A tryptophan sat in a loop at one side of the binding site, alongside exposed strands and a group of basic side chains. It belonged to our target, Immunity protein 50 of a polymorphic toxin system from Kitasatospora. The structures and binding changes I describe were predicted by computation, and none was observed in an experiment.

The target sequence was: MTPVWADLLRNPEKISALYGDVRGIDRLTLRSVNLDRRGPTVTLRLSTNRLPDHPPVDWVEFGCDTVEFHLQFLDVADLSMTGHGLPEDTSLQVIEQENSRVKVEAHGDSTRLAFSCHRSVTIGRLSAWNSRAADGEPTHRYLSPLDRRLHAAPPETWKKNYYGRI

The starting minibinder, our first running best, was: RPWKARKVDDDDDDVEVVDNVITLKDGGSKPSPNAVPIDEYDLITLEADPNDDDIMYLILRSDDGETTYIYKR

Predicted starting complex, target first:
């Protein structure tokens, strides 16, 4: 089997509790790309329309149909990105390299993102919302109580601490 | 649609008209949404507005953390 991004997660417990087959999540909407040069890290904000196999009760009660999360990549090098706009549906591909590194590529209709990084990937900020909710902003239902307290709504994108911690 | 620029740490409204294509690369010259020299900023974010998929932001923070440039399209 060709490795997928889910195989690289160092903290897969929470997303594995939601989905019976995390490796089957192959189409992701890319919503944000954050590069922190001091890491150097890349954090991607991604969503899927694949419904969880084991959703929390409140996600069912509120009709959540979209699941969002961050993937953080460490020791990033050789970053390139071209594109016309986000959000965009992408396929996220992982190619094993030597020395415990991988190459990550995201390919959409207009977006091309590529970089190399350490093979250990962190997932966080798991939440869901109802994209069909009438009138108003989608309310994110965070999976963890800590994230719920820290991120009751998505912060403005220019705030540096939102993407620096997972 | 052209990007509009704003500098967060002062009152100036700075409007810059650029193409709607963004390229991120190592090294470079003056900041521009068309070609962002990655090594000149400690933080770079490209993001869709969470409430409007037709709006995008490119956010660049200087190495000293004193200046943030926001490009909105």
């Amino acid at each position: 089997m060709t490795p997928v991004w889910a195989d690289l997660l160092r903290n897969p417990e929470k997303i594995s509790a939601l989905y019976g087959d995390v490796r089957g999540i192959d189409r992701l909407t890319l919503r944000s790309v954050n590069l922190d040069r001091r890491g150097p890290t890349v954090t991607l904000r991604l969503s899927t329309n694949r419904l969880p196999d084991h959703p929390p009760v409140d996600w069912v009660e509120f009709g959540c149909d979209t699941v969002e999360f961050h993937l953080q990549f460490l020791d990033v090098a050789d970053l390139s990105m071209t594109g016309h706009g986000l959000p965009e549906d992408t396929s996220l591909q992982v190619i094993e390299q030597e020395n415990s590194r991988v190459k990550v590529e995201a390919h959409g209709d207009s977006t091309r993102l590529a970089f190399s990084c350490h093979r250990s990937v962190t997932i966080g900020r798991l939440s869901a919302w109802n994209s069909r909710a009438a009138d108003g902003e989608p309310t994110h239902r965070y999976l963890s109580p800590l994230d719920r307290r820290l991120h009751a709504a998505p912060p403005e994108t220019w705030k540096k601490n939102y993407y620096g911690r997972i | 649609r052209p990007w509009k620029a704003r500098k967060v740490d002062d009152d100036d409204d700075d409007v810059e008209v650029v193409d709607n294509v963004i390229t991120l690369k190592d090294g470079g010259s003056k900041p521009s949404p068309n070609a962002v020299p990655i090594d000149e900023y400690d933080l770079i974010t490209l993001e869709a507005d969470p409430n409007d998929d037709d709006i995008m932001y490119l956010i660049l923070r200087s190495d000293d953390g004193e200046t943030t440039y926001i490009y909105k399209r």

The interface after L43R/T45I/L46T was predicted to be less stable. Binder Arg43 gained a salt bridge to target Asp36, but Ile45 gave up the hydrogen bond to target Asn34, and the shorter Thr46 no longer reached target Leu86. Those losses may have outweighed the new charge pair.

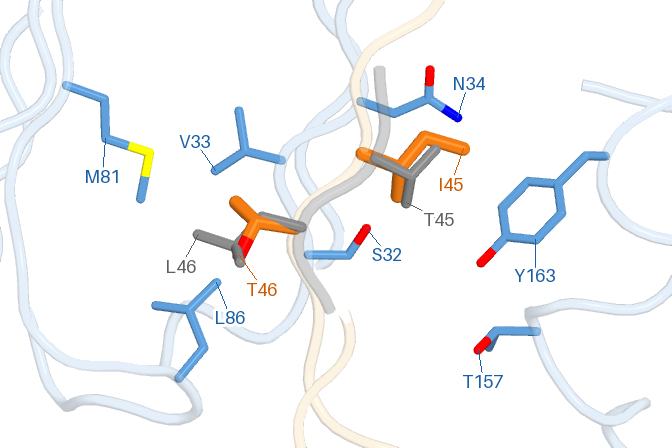
L46T and T45I near target Asn34, Met81 and Leu86, with old side chains gray, new ones orange and target residues blue. The close-ups each come from a single predicted structure, whose polar contacts are dashed; the description keeps to bonds found in a majority of the models.

After Y41E/D42R/D53M, the binder was expected to hold on far more loosely than the running best. The mutant could not be placed reliably, so its contacts were unknown. Binder Asp42 had formed a salt bridge with target Arg38, and an arginine there plausibly turned attraction into repulsion.

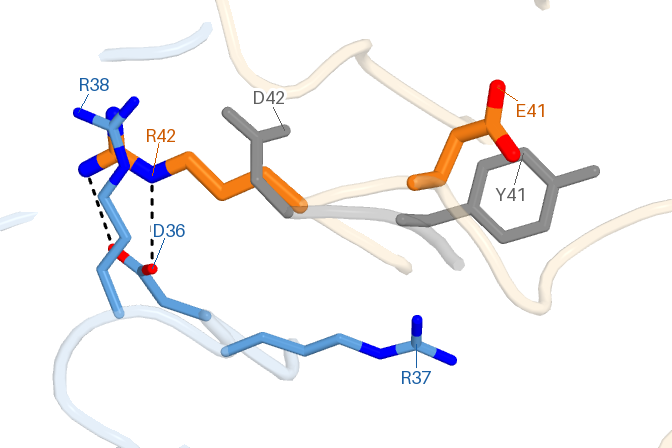
D42R and Y41E beside target Asp36, Arg37 and Arg38.

For V21S/Y41D/A48M, the computed binding outlook was strongly negative, with no dependable bound structure. Binder Ala48 had paired backbones with target Arg31 while nestling against target Leu86 and Pro87, perhaps leaving little room for methionine.

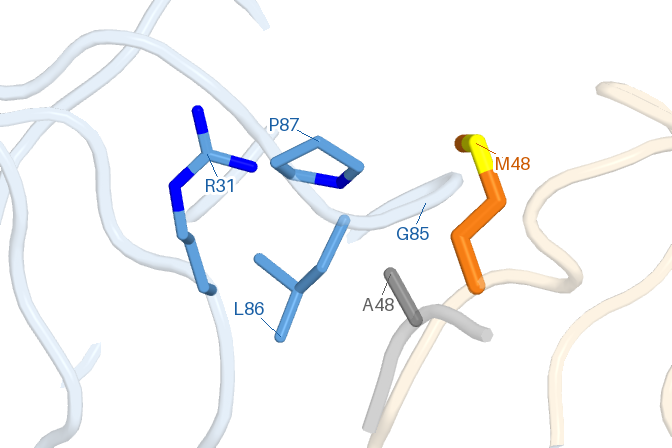
A48M beside target Arg31, Leu86 and Pro87.

Next came T23A/L46A, and predicted affinity fell sharply. The binder's placement became uncertain. Its Thr23 had rested on target Thr82, and its Leu46 on target Met81 and Leu86. Alanines would have covered much less of those surfaces.

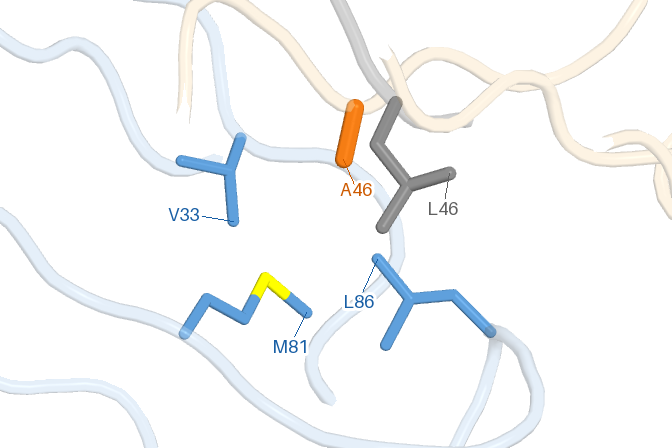
L46A with target Val33, Met81 and Leu86.

The modelled interface after V21N/A48Y/N51Y was far less stable, and no trustworthy arrangement emerged. Binder Asn51 had only grazed the target, so crowding by tyrosine in place of the small Ala48 seemed a likelier cause.

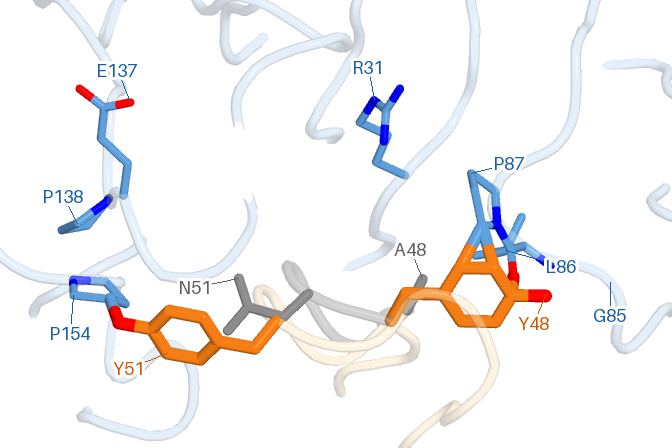
A48Y and N51Y near target Arg31, Pro87, Glu137 and Pro138.

With I22N/E47N, the binder was predicted to grip more loosely than the running best. Its Asn47 hydrogen-bonded to target Arg45, where glutamate had made a salt bridge. The binder also shifted, losing the backbone bonds from its positions 22 and 24 to target Gly83 and Met81. Asparagine suits strands less well than isoleucine, which may have loosened that pairing.

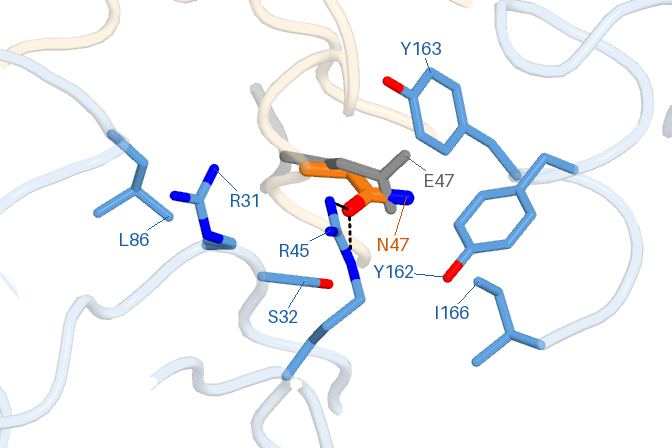
E47N near target Ser32, Arg45 and Tyr163.

The predicted outlook for T45Y/D63R was much worse, and the complex could not be modelled with confidence. Binder Asp63 had paired with target Arg37, which an arginine would repel. Tyrosine may also have been too long to copy the hydrogen bond from binder Thr45 to target Asn34.

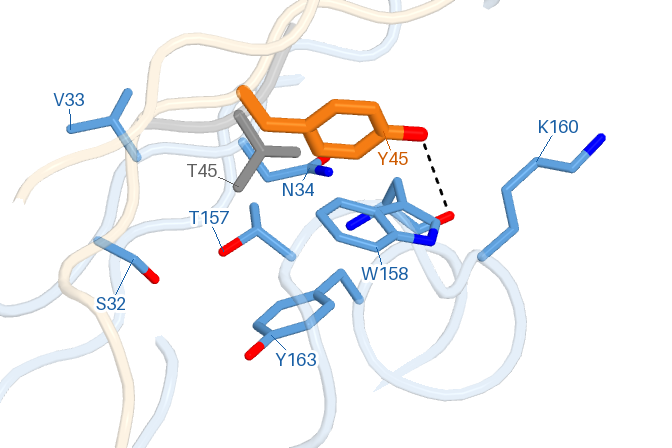
T45Y among target Asn34, Trp158, Lys160 and Tyr163.

With I44V/I59Y, computed affinity improved. Binder Val44 kept its backbone bond to target Leu35 but lost the packing there. Binder Tyr59 lay against our loop tryptophan, target Trp158, as isoleucine had, and its ring may have suited that broad aromatic surface better. Both mutations were carried forward in the new running best.

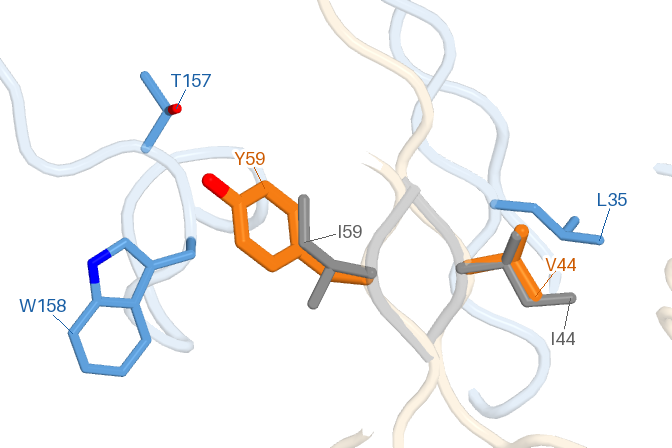
I44V and I59Y with target Leu35, Thr157 and Trp158.

The interface after N20H/D39N/R61F was predicted to be far more stable. Binder Arg61 had sat near the positive charge of target Arg38, whereas Phe61 lay against target Lys160, whose long hydrocarbon stem can accommodate a ring. Binder Asn39 gained a backbone hydrogen bond to target Arg37, while His20 made no lasting contact. Relief of repulsion was a plausible contributor, and this mutant became the running best.

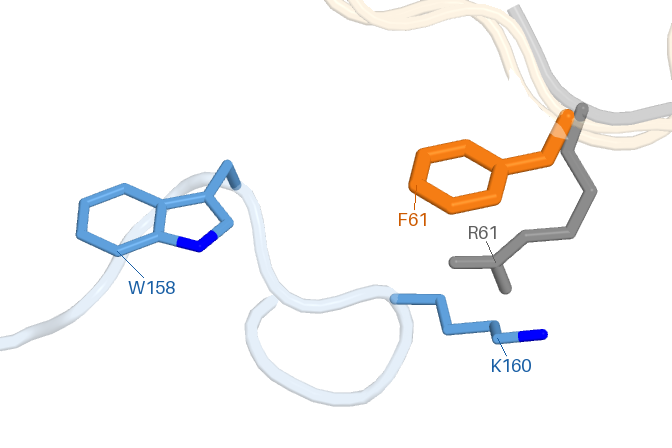
R61F beside target Trp158 and Lys160.

After N39D/T45I/F61R, the expected hold was far looser than that of the running best. Binder Asp39 kept the backbone bond to target Arg37, which directed suspicion to the other mutations. Arg61 again faced target Arg38, and Ile45 lacked the hydroxyl to bond with target Asn34.

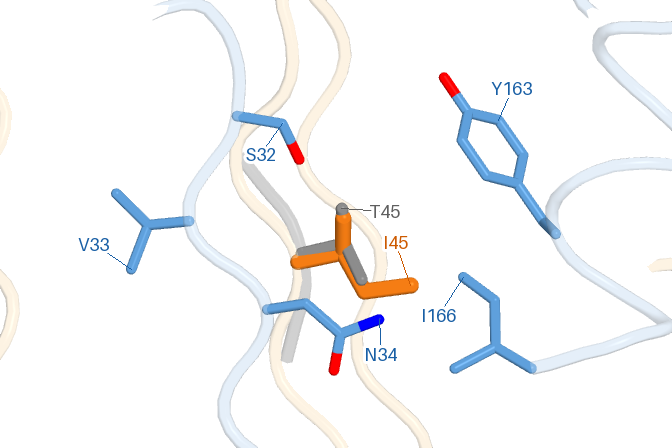
T45I near target Ser32, Asn34 and Tyr163.

For I38F/V44T/N51I, the modelled outlook was strongly negative. Binder Phe38 touched target Leu35 but lost target Leu79, suggesting that a flat ring fitted these leucines less well than branched isoleucine. Binder Thr44 kept its backbone bond but brought a polar group near target Leu35. New packing of Ile51 against target Gly136 and Glu137 apparently could not compensate.

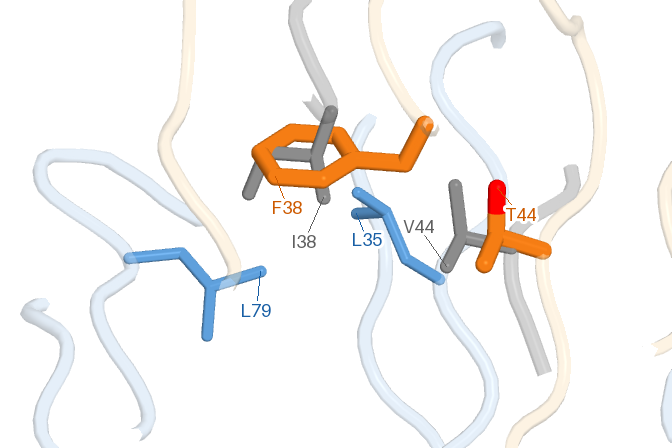
V44T and I38F with target Leu35 and Leu79.

Then came H20G/F61R, and predicted affinity dropped steeply. Binder position 20 had no persistent contact before or after, while Arg61 traded the packing on target Lys160 for a place near target Arg38. That strengthened the case against positive charge here, although glycine might also have made the binder's loop more flexible.

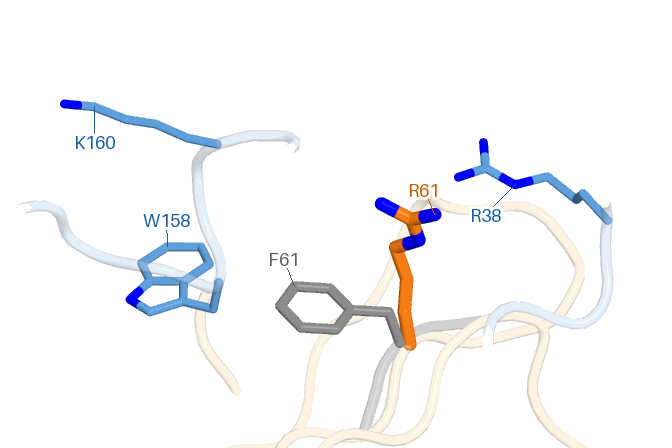
F61R with target Arg38, Trp158 and Lys160.

The computed interface after I38F/A48K/N51M was far less stable. Binder Phe38 again missed target Leu79, and Lys48 lost target Leu86 while bringing a positive charge close to target Arg31. Either could have outweighed the packing that binder Met51 added along the target loop from Gly136 to Pro138.

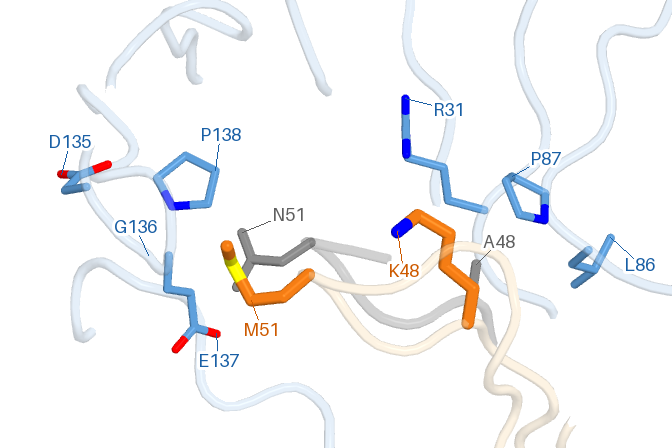
A48K and N51M near target Arg31, Pro87, Glu137 and Pro138.

After E47L/P50R/D53Q, the binder was expected to hold on about as tightly as the running best, which stayed in place. Binder Leu47 gave up the salt bridge to target Arg45 and the hydrogen bonds to target Thr157 and Tyr163, but reached target Trp158. Binder Arg50 added packing around target His140 and Pro154, so gains and losses may have balanced.

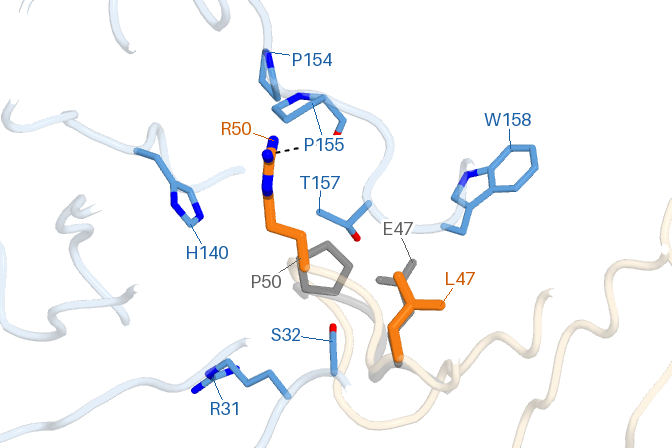
E47L and P50R near target Ser32, His140, Pro154 and Trp158.

The predicted outlook for K25I/A48E/P50W was much worse. Binder Glu48 formed salt bridges with target Arg31 and Arg45, and Trp50 spread across a patch including target Trp129 and Pro138. Elsewhere, however, binder Ile38 left target Leu35 and Leu79, and Ile25 only brushed target Ser80, where lysine had packed. Added bulk at one end of the pairing strand may have unseated the other.

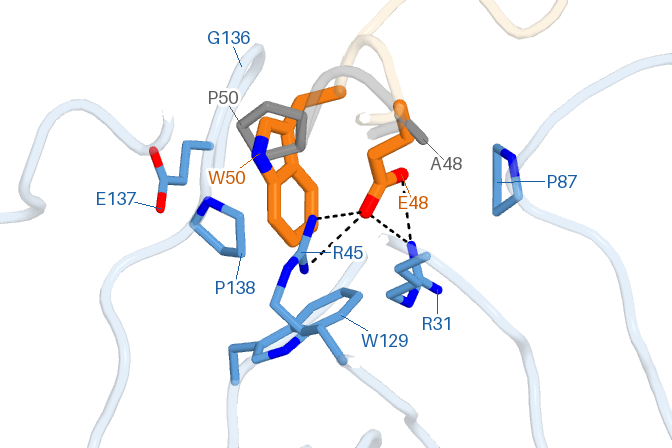
A48E and P50W with target Arg31, Arg45, Trp129 and Pro138.

With L43M/L46Y/R73E, computed affinity worsened greatly. Binder Met43 and Tyr46 kept their predecessors' partners, and Arg73 had hardly met the target, so the local contacts explained little. Backbone bonds from binder Asn39 and Tyr41 to target Arg37 disappeared, possibly because the larger tyrosine at 46 altered the fit.

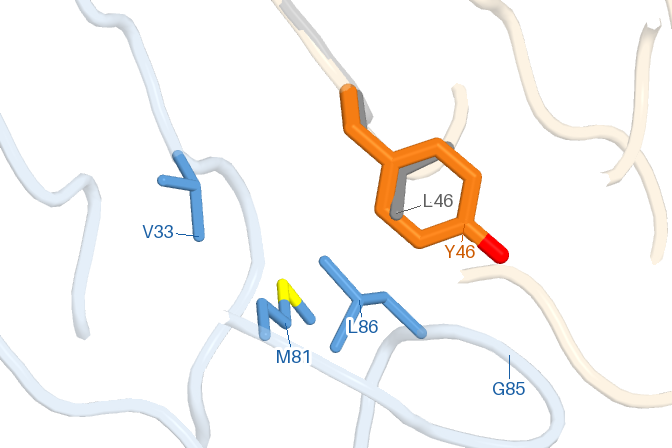
L46Y with target Val33, Met81 and Leu86.

The interface after T45I/Y59I was predicted to be less stable. Binder Ile45 once more lost the hydrogen bond to target Asn34. Ile59 still touched target Trp158, but neighbouring Phe61 came away from target Lys160. This fitted a preference for a hydroxyl at binder position 45 or a ring at 59, without separating the two.

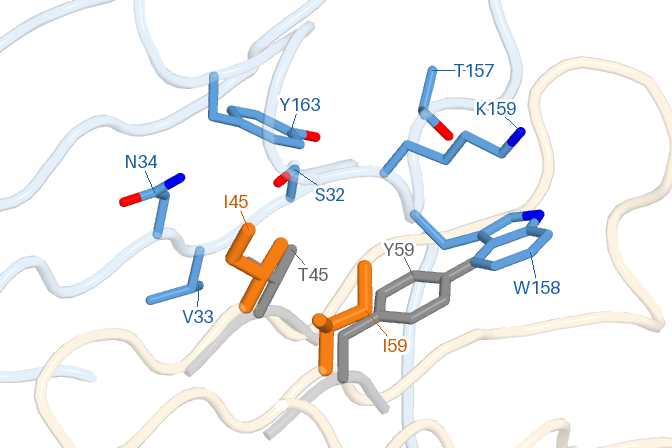
T45I and Y59I near target Asn34, Trp158 and Tyr163.

After I22S/N39E/E47H, the modelled grip was looser than that of the running best. Binder Ser22 lost the backbone bond to target Gly83, although binder Val21 picked one up. Glu39 lost the bond to target Arg37, and His47 lacked the salt bridge to target Arg45. Any of these could have contributed.

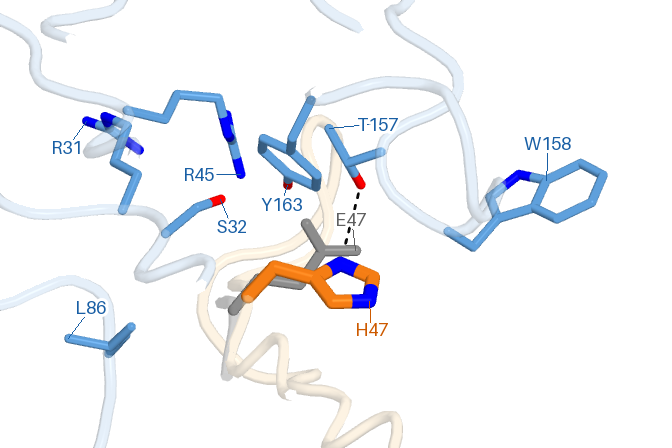
E47H among target Ser32, Arg45, Thr157 and Trp158.

The best design overall carried N20H/D39N/I44V/I59Y/R61F. It was predicted to bind far better than the start, with a confidently modelled interface.

Its sequence was: RPWKARKVDDDDDDVEVVDHVITLKDGGSKPSPNAVPINEYDLVTLEADPNDDDIMYLYLFSDDGETTYIYKR

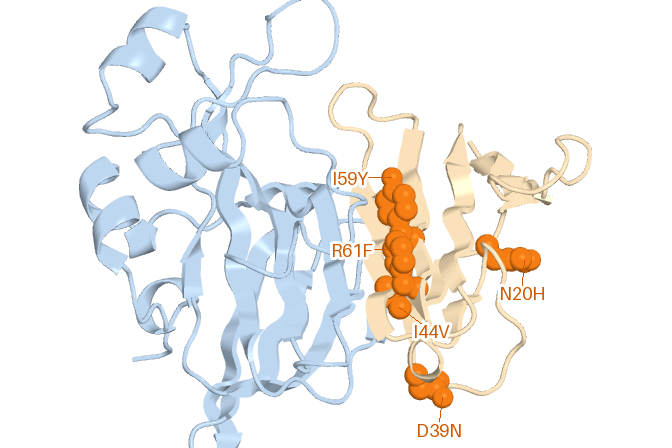
The final complex, with the target pale blue, the binder pale orange and side chains that differ from the start as orange spheres.

So what did this target want? Mutations always came in groups, which made each preference an inference. The predictions favored backbone pairing along two stretches: binder positions 42, 44, 46 and 48 with target Arg37, Leu35, Val33 and Arg31, and binder Ile22 and Leu24 with target Gly83 and Met81.

On that frame, they favored closely fitted binder side chains: isoleucine at 38, leucine at 46, a small alanine at 48, and threonine at 45 to bond with target Asn34. Glutamate at 47 suited target Arg45, though leucine was tolerated alongside other mutations. Aromatic rings at 59 and 61 were favored against target Trp158 and Lys160.

The predictions went against mutants with arginine at binder positions 42, 61 or 63, near target Arg37 and Arg38. They also went against a small polar residue at 22, phenylalanine at 38, a smaller or bulkier residue at 46, and every larger residue tried at 48, even one that brought new salt bridges.